# Antibody Fv design against a bacterial YcfA-like protein

Target, YcfA-like protein: MTKIDKLIARLLAKPKDLTFDELVAIFKSFGFEVGNKGKTSGSRVEFYSEELDISFYTHKPHPSSIVKSYVIKEVIVFLKEKELL

Starting Fv, numbered sequentially along each chain: VH: EVQLQESGPSLVKPSQTLSLTCSVTGDSVTKYLWSWIRKFPGNKLEYMGYISKKGKLYYHPSLKSRISITRDTSKNQYYLQLNSVTTEDTATYYCASEIEEVWGAGTTVTVSS VL: DIVLTQSPATLSVTPGDSVSLSCRASQSVGLALHWYQQKSHESPRLLIKYASVSVSGIPSRFSGSGSGTDFTLSINSVETEDFGMYFCQQRSSKPYTFGGGTKLEIK

Here is the predicted structure of the unmutated complex.
Amino acid sequence: MTKIDKLIARLLAKPKDLTFDELVAIFKSFGFEVGNKGKTSGSRVEFYSEELDISFYTHKPHPSSIVKSYVIKEVIVFLKEKELL
Amino acid sequence: EVQLQESGPSLVKPSQTLSLTCSVTGDSVTKYLWSWIRKFPGNKLEYMGYISKKGKLYYHPSLKSRISITRDTSKNQYYLQLNSVTTEDTATYYCASEIEEVWGAGTTVTVSS
Amino acid sequence: DIVLTQSPATLSVTPGDSVSLSCRASQSVGLALHWYQQKSHESPRLLIKYASVSVSGIPSRFSGSGSGTDFTLSINSVETEDFGMYFCQQRSSKPYTFGGGTKLEIK
């Protein structure tokens, strides 16, 4: 079982300790690019797929690196609605 | 349902420009990302490039100096131009929609004197 | 460029056999790995997207698995209409690349 397989299984379990770096790795595994929407947004992050012309927007968690539970739910819904899972 | 059909010459002379048309039916050419893919003799596939929904272009680095992909919304078509062809450009050319997962039937182009 | 190595190059089977086709990437492609079928005189047809996601209209005997660098397309109980070429494609990193293909043929 690969690191990616474990990350997807973790995401689907709706964990309370998923880190932002793990979330980035999940999106990159589906071919998404990661970027900020400009210097004035600071912590704002876009996960973008040009091929699908879709984006998922969020903020880097602060001060911890742990992704909020509602964001995890939104990510799961997003991935399923876009037929990535 | 989206359908794609390639059209253009089957024979092109070396040093000339290969021009192909992909006619799109069933939806608008501006709605999806559209690509050109070719298959060489011997079953080798090459992703040549695309035009995105918003009109952004991507070209394979080895083709970047000679390839052009464009579209015409009024005709609901998109196009491939490949300049300065050689016999190594002999292939079957496909247009494809990445999002709708649909391919045209393909058109075979021979580059020969 | 990411090289996709498909094995075996040719697979000879009798209808009713179950088979597995391998695609190995020279570096991780995550889950951005897709499988196509191309029969003689036809255009490619997408079978599986994102390593394991079924495509509408594709028979359930086709399934995909794997992530990172090692991927498998499985055909449970091959039918006569399944003979032809199978290609994997990665869309993780540009340039997007295809494997060299596996020819599935009747024994």

Structures and binding effects alike were computed, not measured.

## Round 1: heavy-chain I99->L / light-chain G30->D

Heavy-chain I99 rested against target E51 and L52, while light-chain G30 grazed target I4 and S29. The I99->L/G30->D variant was predicted to bind far worse, so the starting design remained the reference, the best so far. No reliable pose emerged to explain the loss.

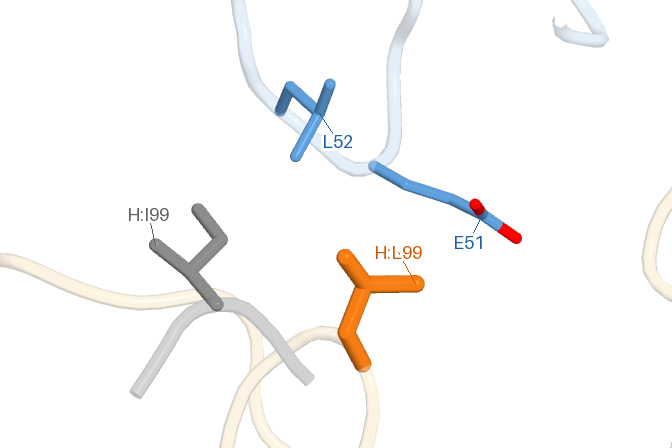
Heavy-chain I99->L overlaid on the earlier pose, with the old side chain gray, the new one orange and target E51 and L52 blue. These views use one predicted model apiece and draw its polar contacts as dashes; only those that persist from model to model count as bonds in the text.

## Round 2: light-chain Y96->F

Light-chain Y96 lay against target E51 and hydrogen-bonded to it. In silico, the Y96->F variant's affinity was on par with the reference, and Y96 stayed. Phenylalanine kept the packing without the bond, suggesting that the hydroxyl added little.

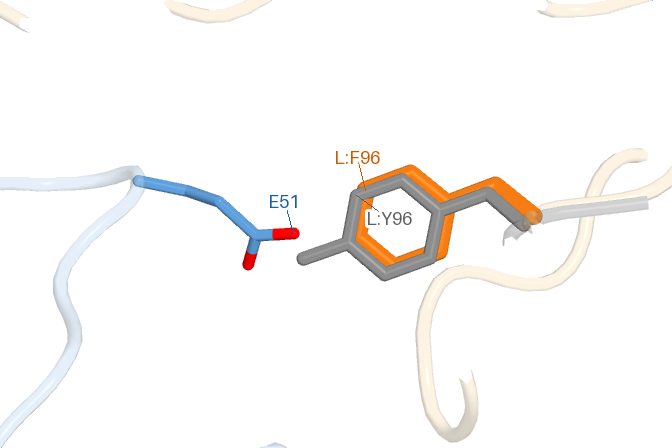
Light-chain Y96->F beside target E51.

## Round 3: heavy-chain S52->N / light-chain S54->L

Heavy-chain S52 brushed target E50, and light-chain S54 had no lasting target contact. Introducing S52->N/S54->L left predicted affinity about the same, and neither swap was kept. Neither gained a contact, and light-chain A32 lost its backbone hydrogen bond to target S29, apparently at little cost.

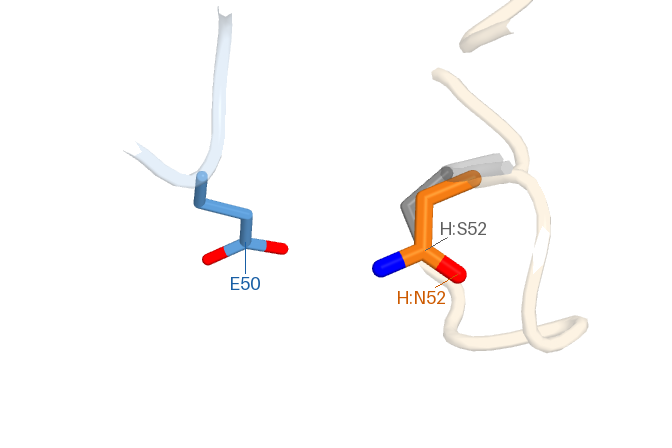
Heavy-chain S52->N beside target E50.

## Round 4: light-chain L31->F

Light-chain L31, in CDR-L1, nestled against target I4, I8 and F30 and shared a backbone hydrogen bond with target S29. The L31->F variant's modelled binding paralleled the reference, which stood. The ring preserved those contacts and added packing against S29, perhaps offset by light-chain V53 and S67 losing their packing with target L85 and I4, respectively.

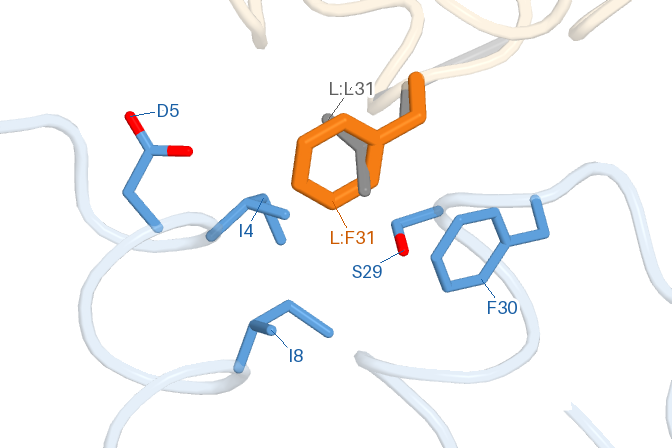
Light-chain L31->F among target I4, I8, S29 and F30.

## Round 5: heavy-chain L33->F/S52->L, light-chain S28->D/L31->A

Heavy-chain L33 contacted target E51, and heavy-chain S52 skimmed target E50. Light-chain S28 grazed target I4, while light-chain L31 covered target I4, I8 and F30. When introduced together, the four swaps severely impaired predicted binding and were dropped. The pose was uncertain. Alanine may have been too small for that hydrophobic patch, but its effect was not isolated.

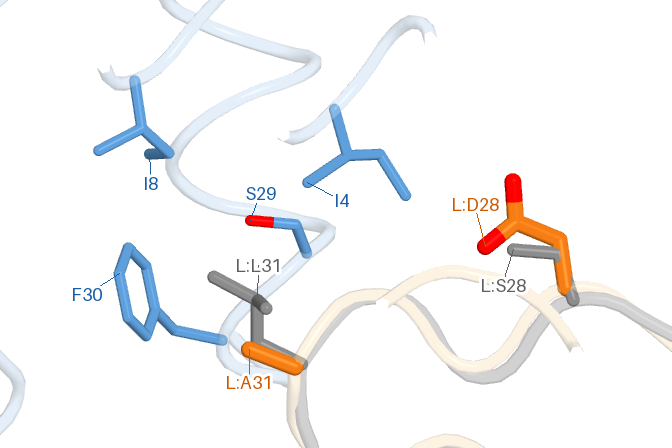
Light-chain L31->A/S28->D overlaid on the earlier pose, near target I4, I8, S29 and F30.

## Round 6: light-chain A32->V/Y96->W

Light-chain A32 shared a backbone hydrogen bond with target S29, and light-chain Y96 hydrogen-bonded to target E51. The A32->V/Y96->W variant was predicted to bind far better and became the reference. Both bonds disappeared, but V32 packed against target F30, W96 lay against E51, and light-chain Y50 gained a hydrogen bond to E51. The larger side chains probably filled the interface better, though neither could be credited alone.

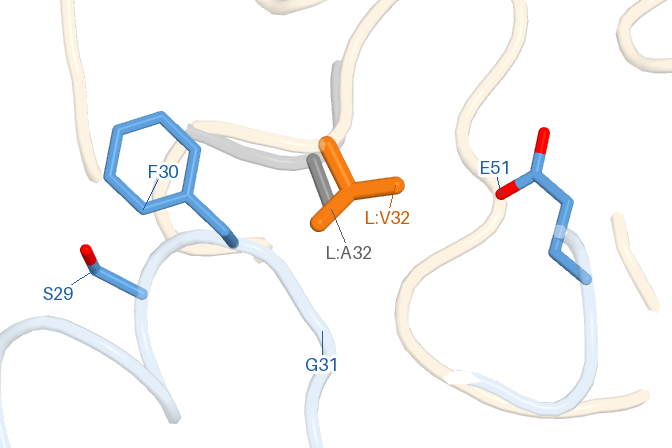
Light-chain A32->V near target S29, F30, G31 and E51.

## Round 7: heavy-chain K53->H / light-chain G30->I

Heavy-chain K53 leaned on target D53, and light-chain G30 hardly reached target I4 and S29. In silico, the K53->H/G30->I variant's affinity declined relative to the reference, and it was discarded. H53 gained hydrogen bonds to D53, and I30 packed against I4 and S29. However, light-chain S67 let go of target I4 and D5, and light-chain R91 lost its salt bridge to target E51. These mixed changes did not single out a cause.

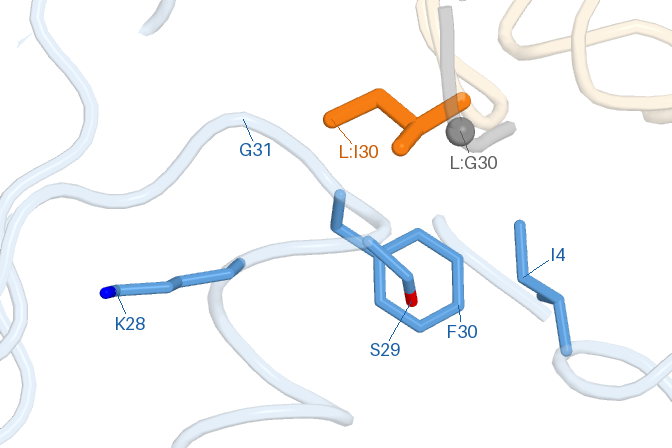
Light-chain G30->I near target I4, K28, S29 and F30.

## Round 8: heavy-chain K53->P / light-chain Y50->H

Heavy-chain K53 contacted target D53. Light-chain Y50, in CDR-L2, sat among target F30, L52 and L84 and hydrogen-bonded to target E51. Introducing K53->P/Y50->H roughly preserved predicted affinity, and the reference stood. P53 only grazed D53, while H50 lost F30 but retained the other partners. A smaller polar ring could apparently do much of tyrosine's job.

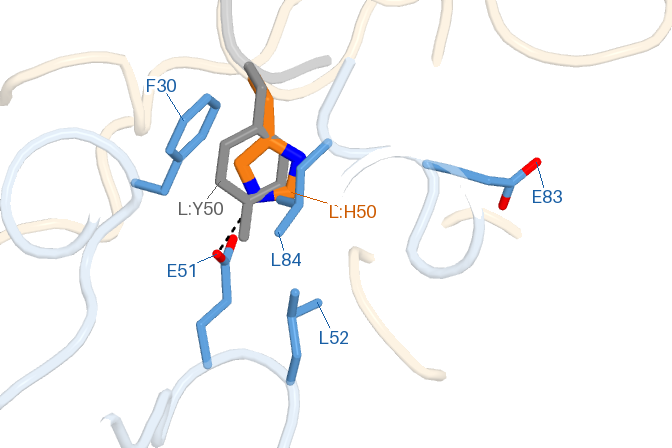
Light-chain Y50->H among target F30, E51, L52 and L84.

## Round 9: light-chain R91->G

Light-chain R91, in CDR-L3, pressed against target E51 and formed a salt bridge with it. The R91->G variant's modelled binding outperformed the reference, and the swap was carried forward. Glycine scarcely touched E51, but light-chain H34 now packed against it. Light-chain K94 also gained packing with target E50, and heavy-chain K53 a backbone hydrogen bond to target D53. Arginine's bulk had probably kept this acidic stretch from settling in, costing more than its salt bridge returned.

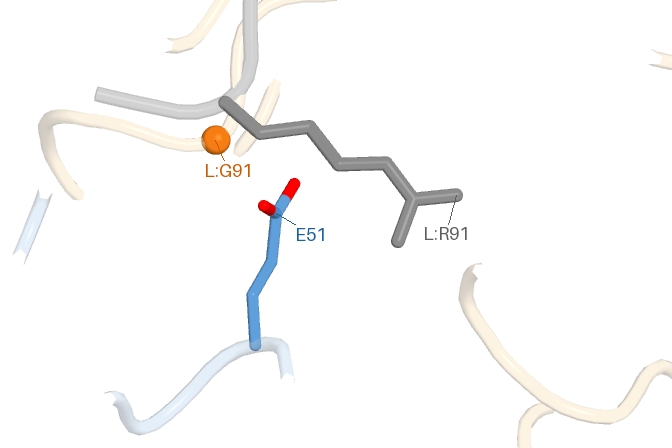
Light-chain R91->G beside target E51.

## Round 10: heavy-chain S52->N/E98->P, light-chain G30->K/V53->K

Heavy-chain S52 now brushed target D53, and heavy-chain E98 skimmed target E51 and L52. Light-chain G30 grazed target I4 and S29, while light-chain V53 rested on target E83, L84 and L85. When introduced together, the four swaps improved predicted binding, giving a new reference.

N52 packed against target D53 and K30 against target K28 and S29. Light-chain K53 kept both leucine contacts, and P98 had no stable partner. The added packing may have helped, but individual contributions were unresolved.

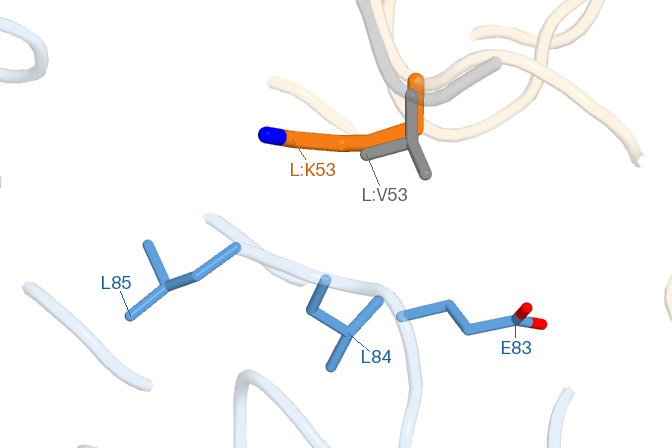
Light-chain V53->K beside target E83, L84 and L85.

## Round 11: heavy-chain Y50->V/I99->P/E100->D, light-chain Y50->K

Heavy-chain Y50 hydrogen-bonded to target E50, while in CDR-H3, I99 met target L52 and E100 had no steady partner. Light-chain Y50 engaged target F30, E51, L52 and L84. The four-swap variant was predicted to bind far worse and was dropped. It had no dependable pose, though losing two hydrogen-bonding rings was a plausible cause.

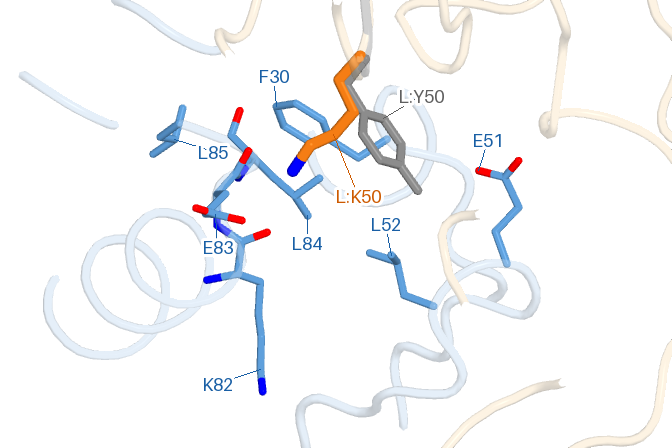
Light-chain Y50->K overlaid on the earlier pose, near target F30, E51, L52 and L84.

## Round 12: heavy-chain I99->Y

Heavy-chain I99 rested against target L52. In silico, the I99->Y variant's affinity was on par with the reference, and I99 stayed. Tyrosine retained L52 and added packing and a hydrogen bond with target E51. The cost of burying polar groups may have cancelled that gain.

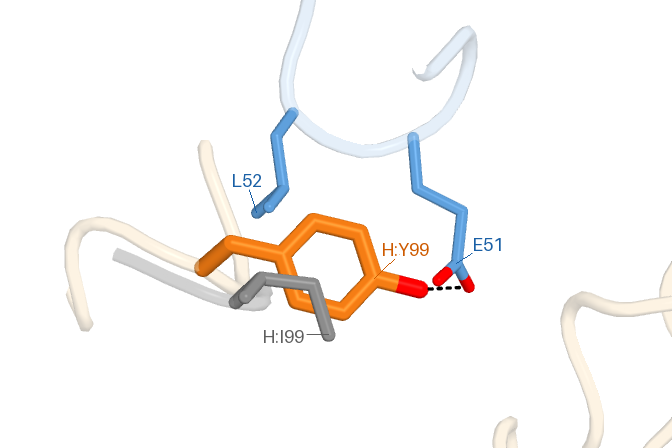
Heavy-chain I99->Y beside target E51 and L52.

## Round 13: light-chain Y50->A/K53->L

Light-chain Y50 spanned target F30, E51, L52 and L84, and light-chain K53 lay along target L84 and L85. Introducing Y50->A/K53->L sharply lowered predicted affinity, so neither was kept. A50 made no lasting contact, and L53 held only L84. Removing the well-connected ring was the likelier cause, although the swaps were not separated.

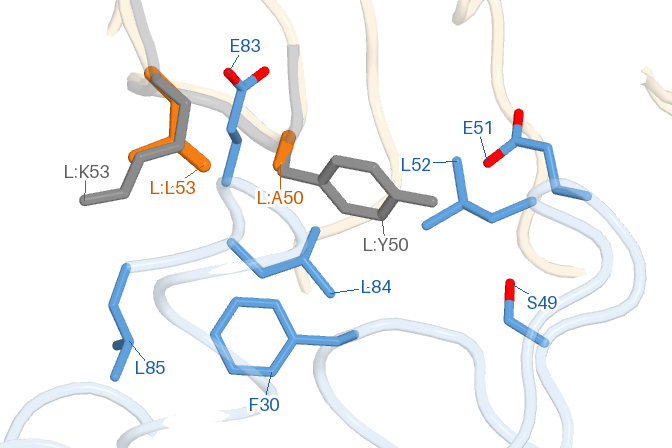
Light-chain Y50->A/K53->L near target F30, E51, L52, L84 and L85.

## Round 14: light-chain K49->Y

Light-chain K49, a framework residue, packed against target E83 and formed a salt bridge with it. The K49->Y variant's modelled binding underperformed the reference, and lysine stayed. Tyrosine offered E83 only a hydrogen bond, while heavy-chain I99 gained packing with target E51. Together these apparently could not replace the charge pair.

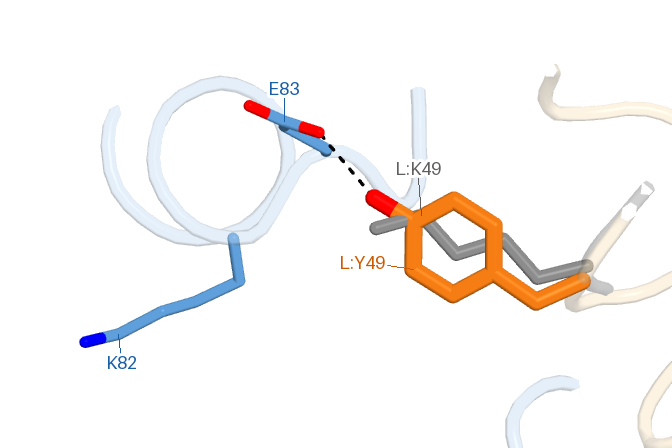
Light-chain K49->Y beside target K82 and E83.

## Round 15: heavy-chain E100->R, light-chain K30->R/L31->T/Y50->D

Heavy-chain E100 lacked steady target contact. Light-chain K30 touched target K28 and S29, its neighbor L31 covered target I4, S29 and F30, and light-chain Y50 met target F30, E51, L52 and L84. When introduced together, the swaps greatly impaired predicted binding and were discarded. No reliable pose was found. Threonine and aspartate plausibly suited the hydrophobic surface poorly, and D50 may have repelled target E51.

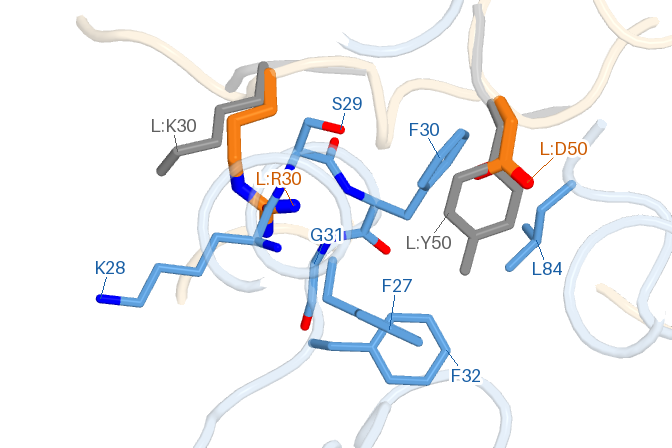
Light-chain Y50->D/K30->R overlaid on the earlier pose, near target K28, S29, F30 and L84.

## Round 16: light-chain K30->G/W96->Y

Light-chain K30 lay against target K28 and S29, and light-chain W96 against target E50 and E51. The K30->G/W96->Y variant, which restored two starting residues, was predicted to bind worse and was not kept. Both smaller residues made only glancing contacts, and light-chain L31 lost its packing with target S29. Bulk at one or both positions probably mattered.

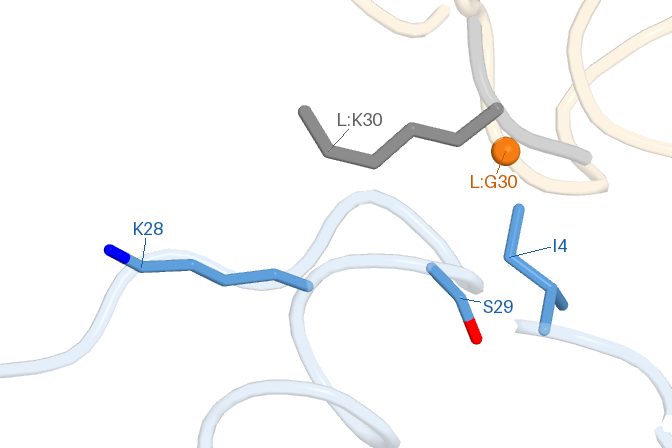
Light-chain K30->G near target I4, K28 and S29.

## Final design

The best design came from round 10 and was predicted to bind far better than the start, with a confidently modelled interface. It carried heavy-chain S52->N/E98->P and light-chain G30->K/A32->V/V53->K/R91->G/Y96->W.

Final Fv: VH: EVQLQESGPSLVKPSQTLSLTCSVTGDSVTKYLWSWIRKFPGNKLEYMGYINKKGKLYYHPSLKSRISITRDTSKNQYYLQLNSVTTEDTATYYCASPIEEVWGAGTTVTVSS VL: DIVLTQSPATLSVTPGDSVSLSCRASQSVKLVLHWYQQKSHESPRLLIKYASKSVSGIPSRFSGSGSGTDFTLSINSVETEDFGMYFCQQGSSKPWTFGGGTKLEIK

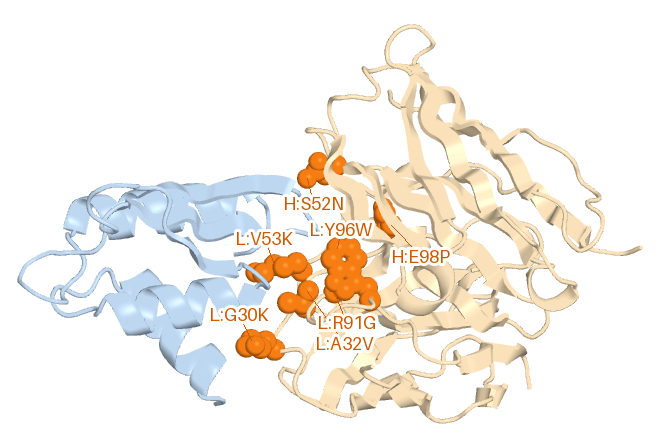
The final complex, with the target pale blue, the binder pale orange and side chains changed from the start as orange spheres.

## What this target wants from a binder

The predictions favored covering target I4, F30, L52 and L84 with nonpolar surface: leucine or phenylalanine at light-chain 31, valine at light-chain 32, and isoleucine or tyrosine at heavy-chain 99. Light-chain 50 suited a ring that also hydrogen-bonded to target E51, either tyrosine or histidine.

Around target E50, E51 and D53, the favored design combined heavy-chain Y50 and N52 with light-chain H34, K94 and W96. Fit seemed to matter more than charge at light-chain 91, where glycine beat arginine, whereas light-chain 49 preferred lysine opposite target E83. Light-chain K30 added packing against target K28 and S29.

The predictions argued against crowding target E51 or giving up the E83 salt bridge. They also disfavored small residues at light-chain 31 and small or charged ones at light-chain 50, though that evidence came only from combined swaps. Extra contacts alone did not guarantee better predicted binding.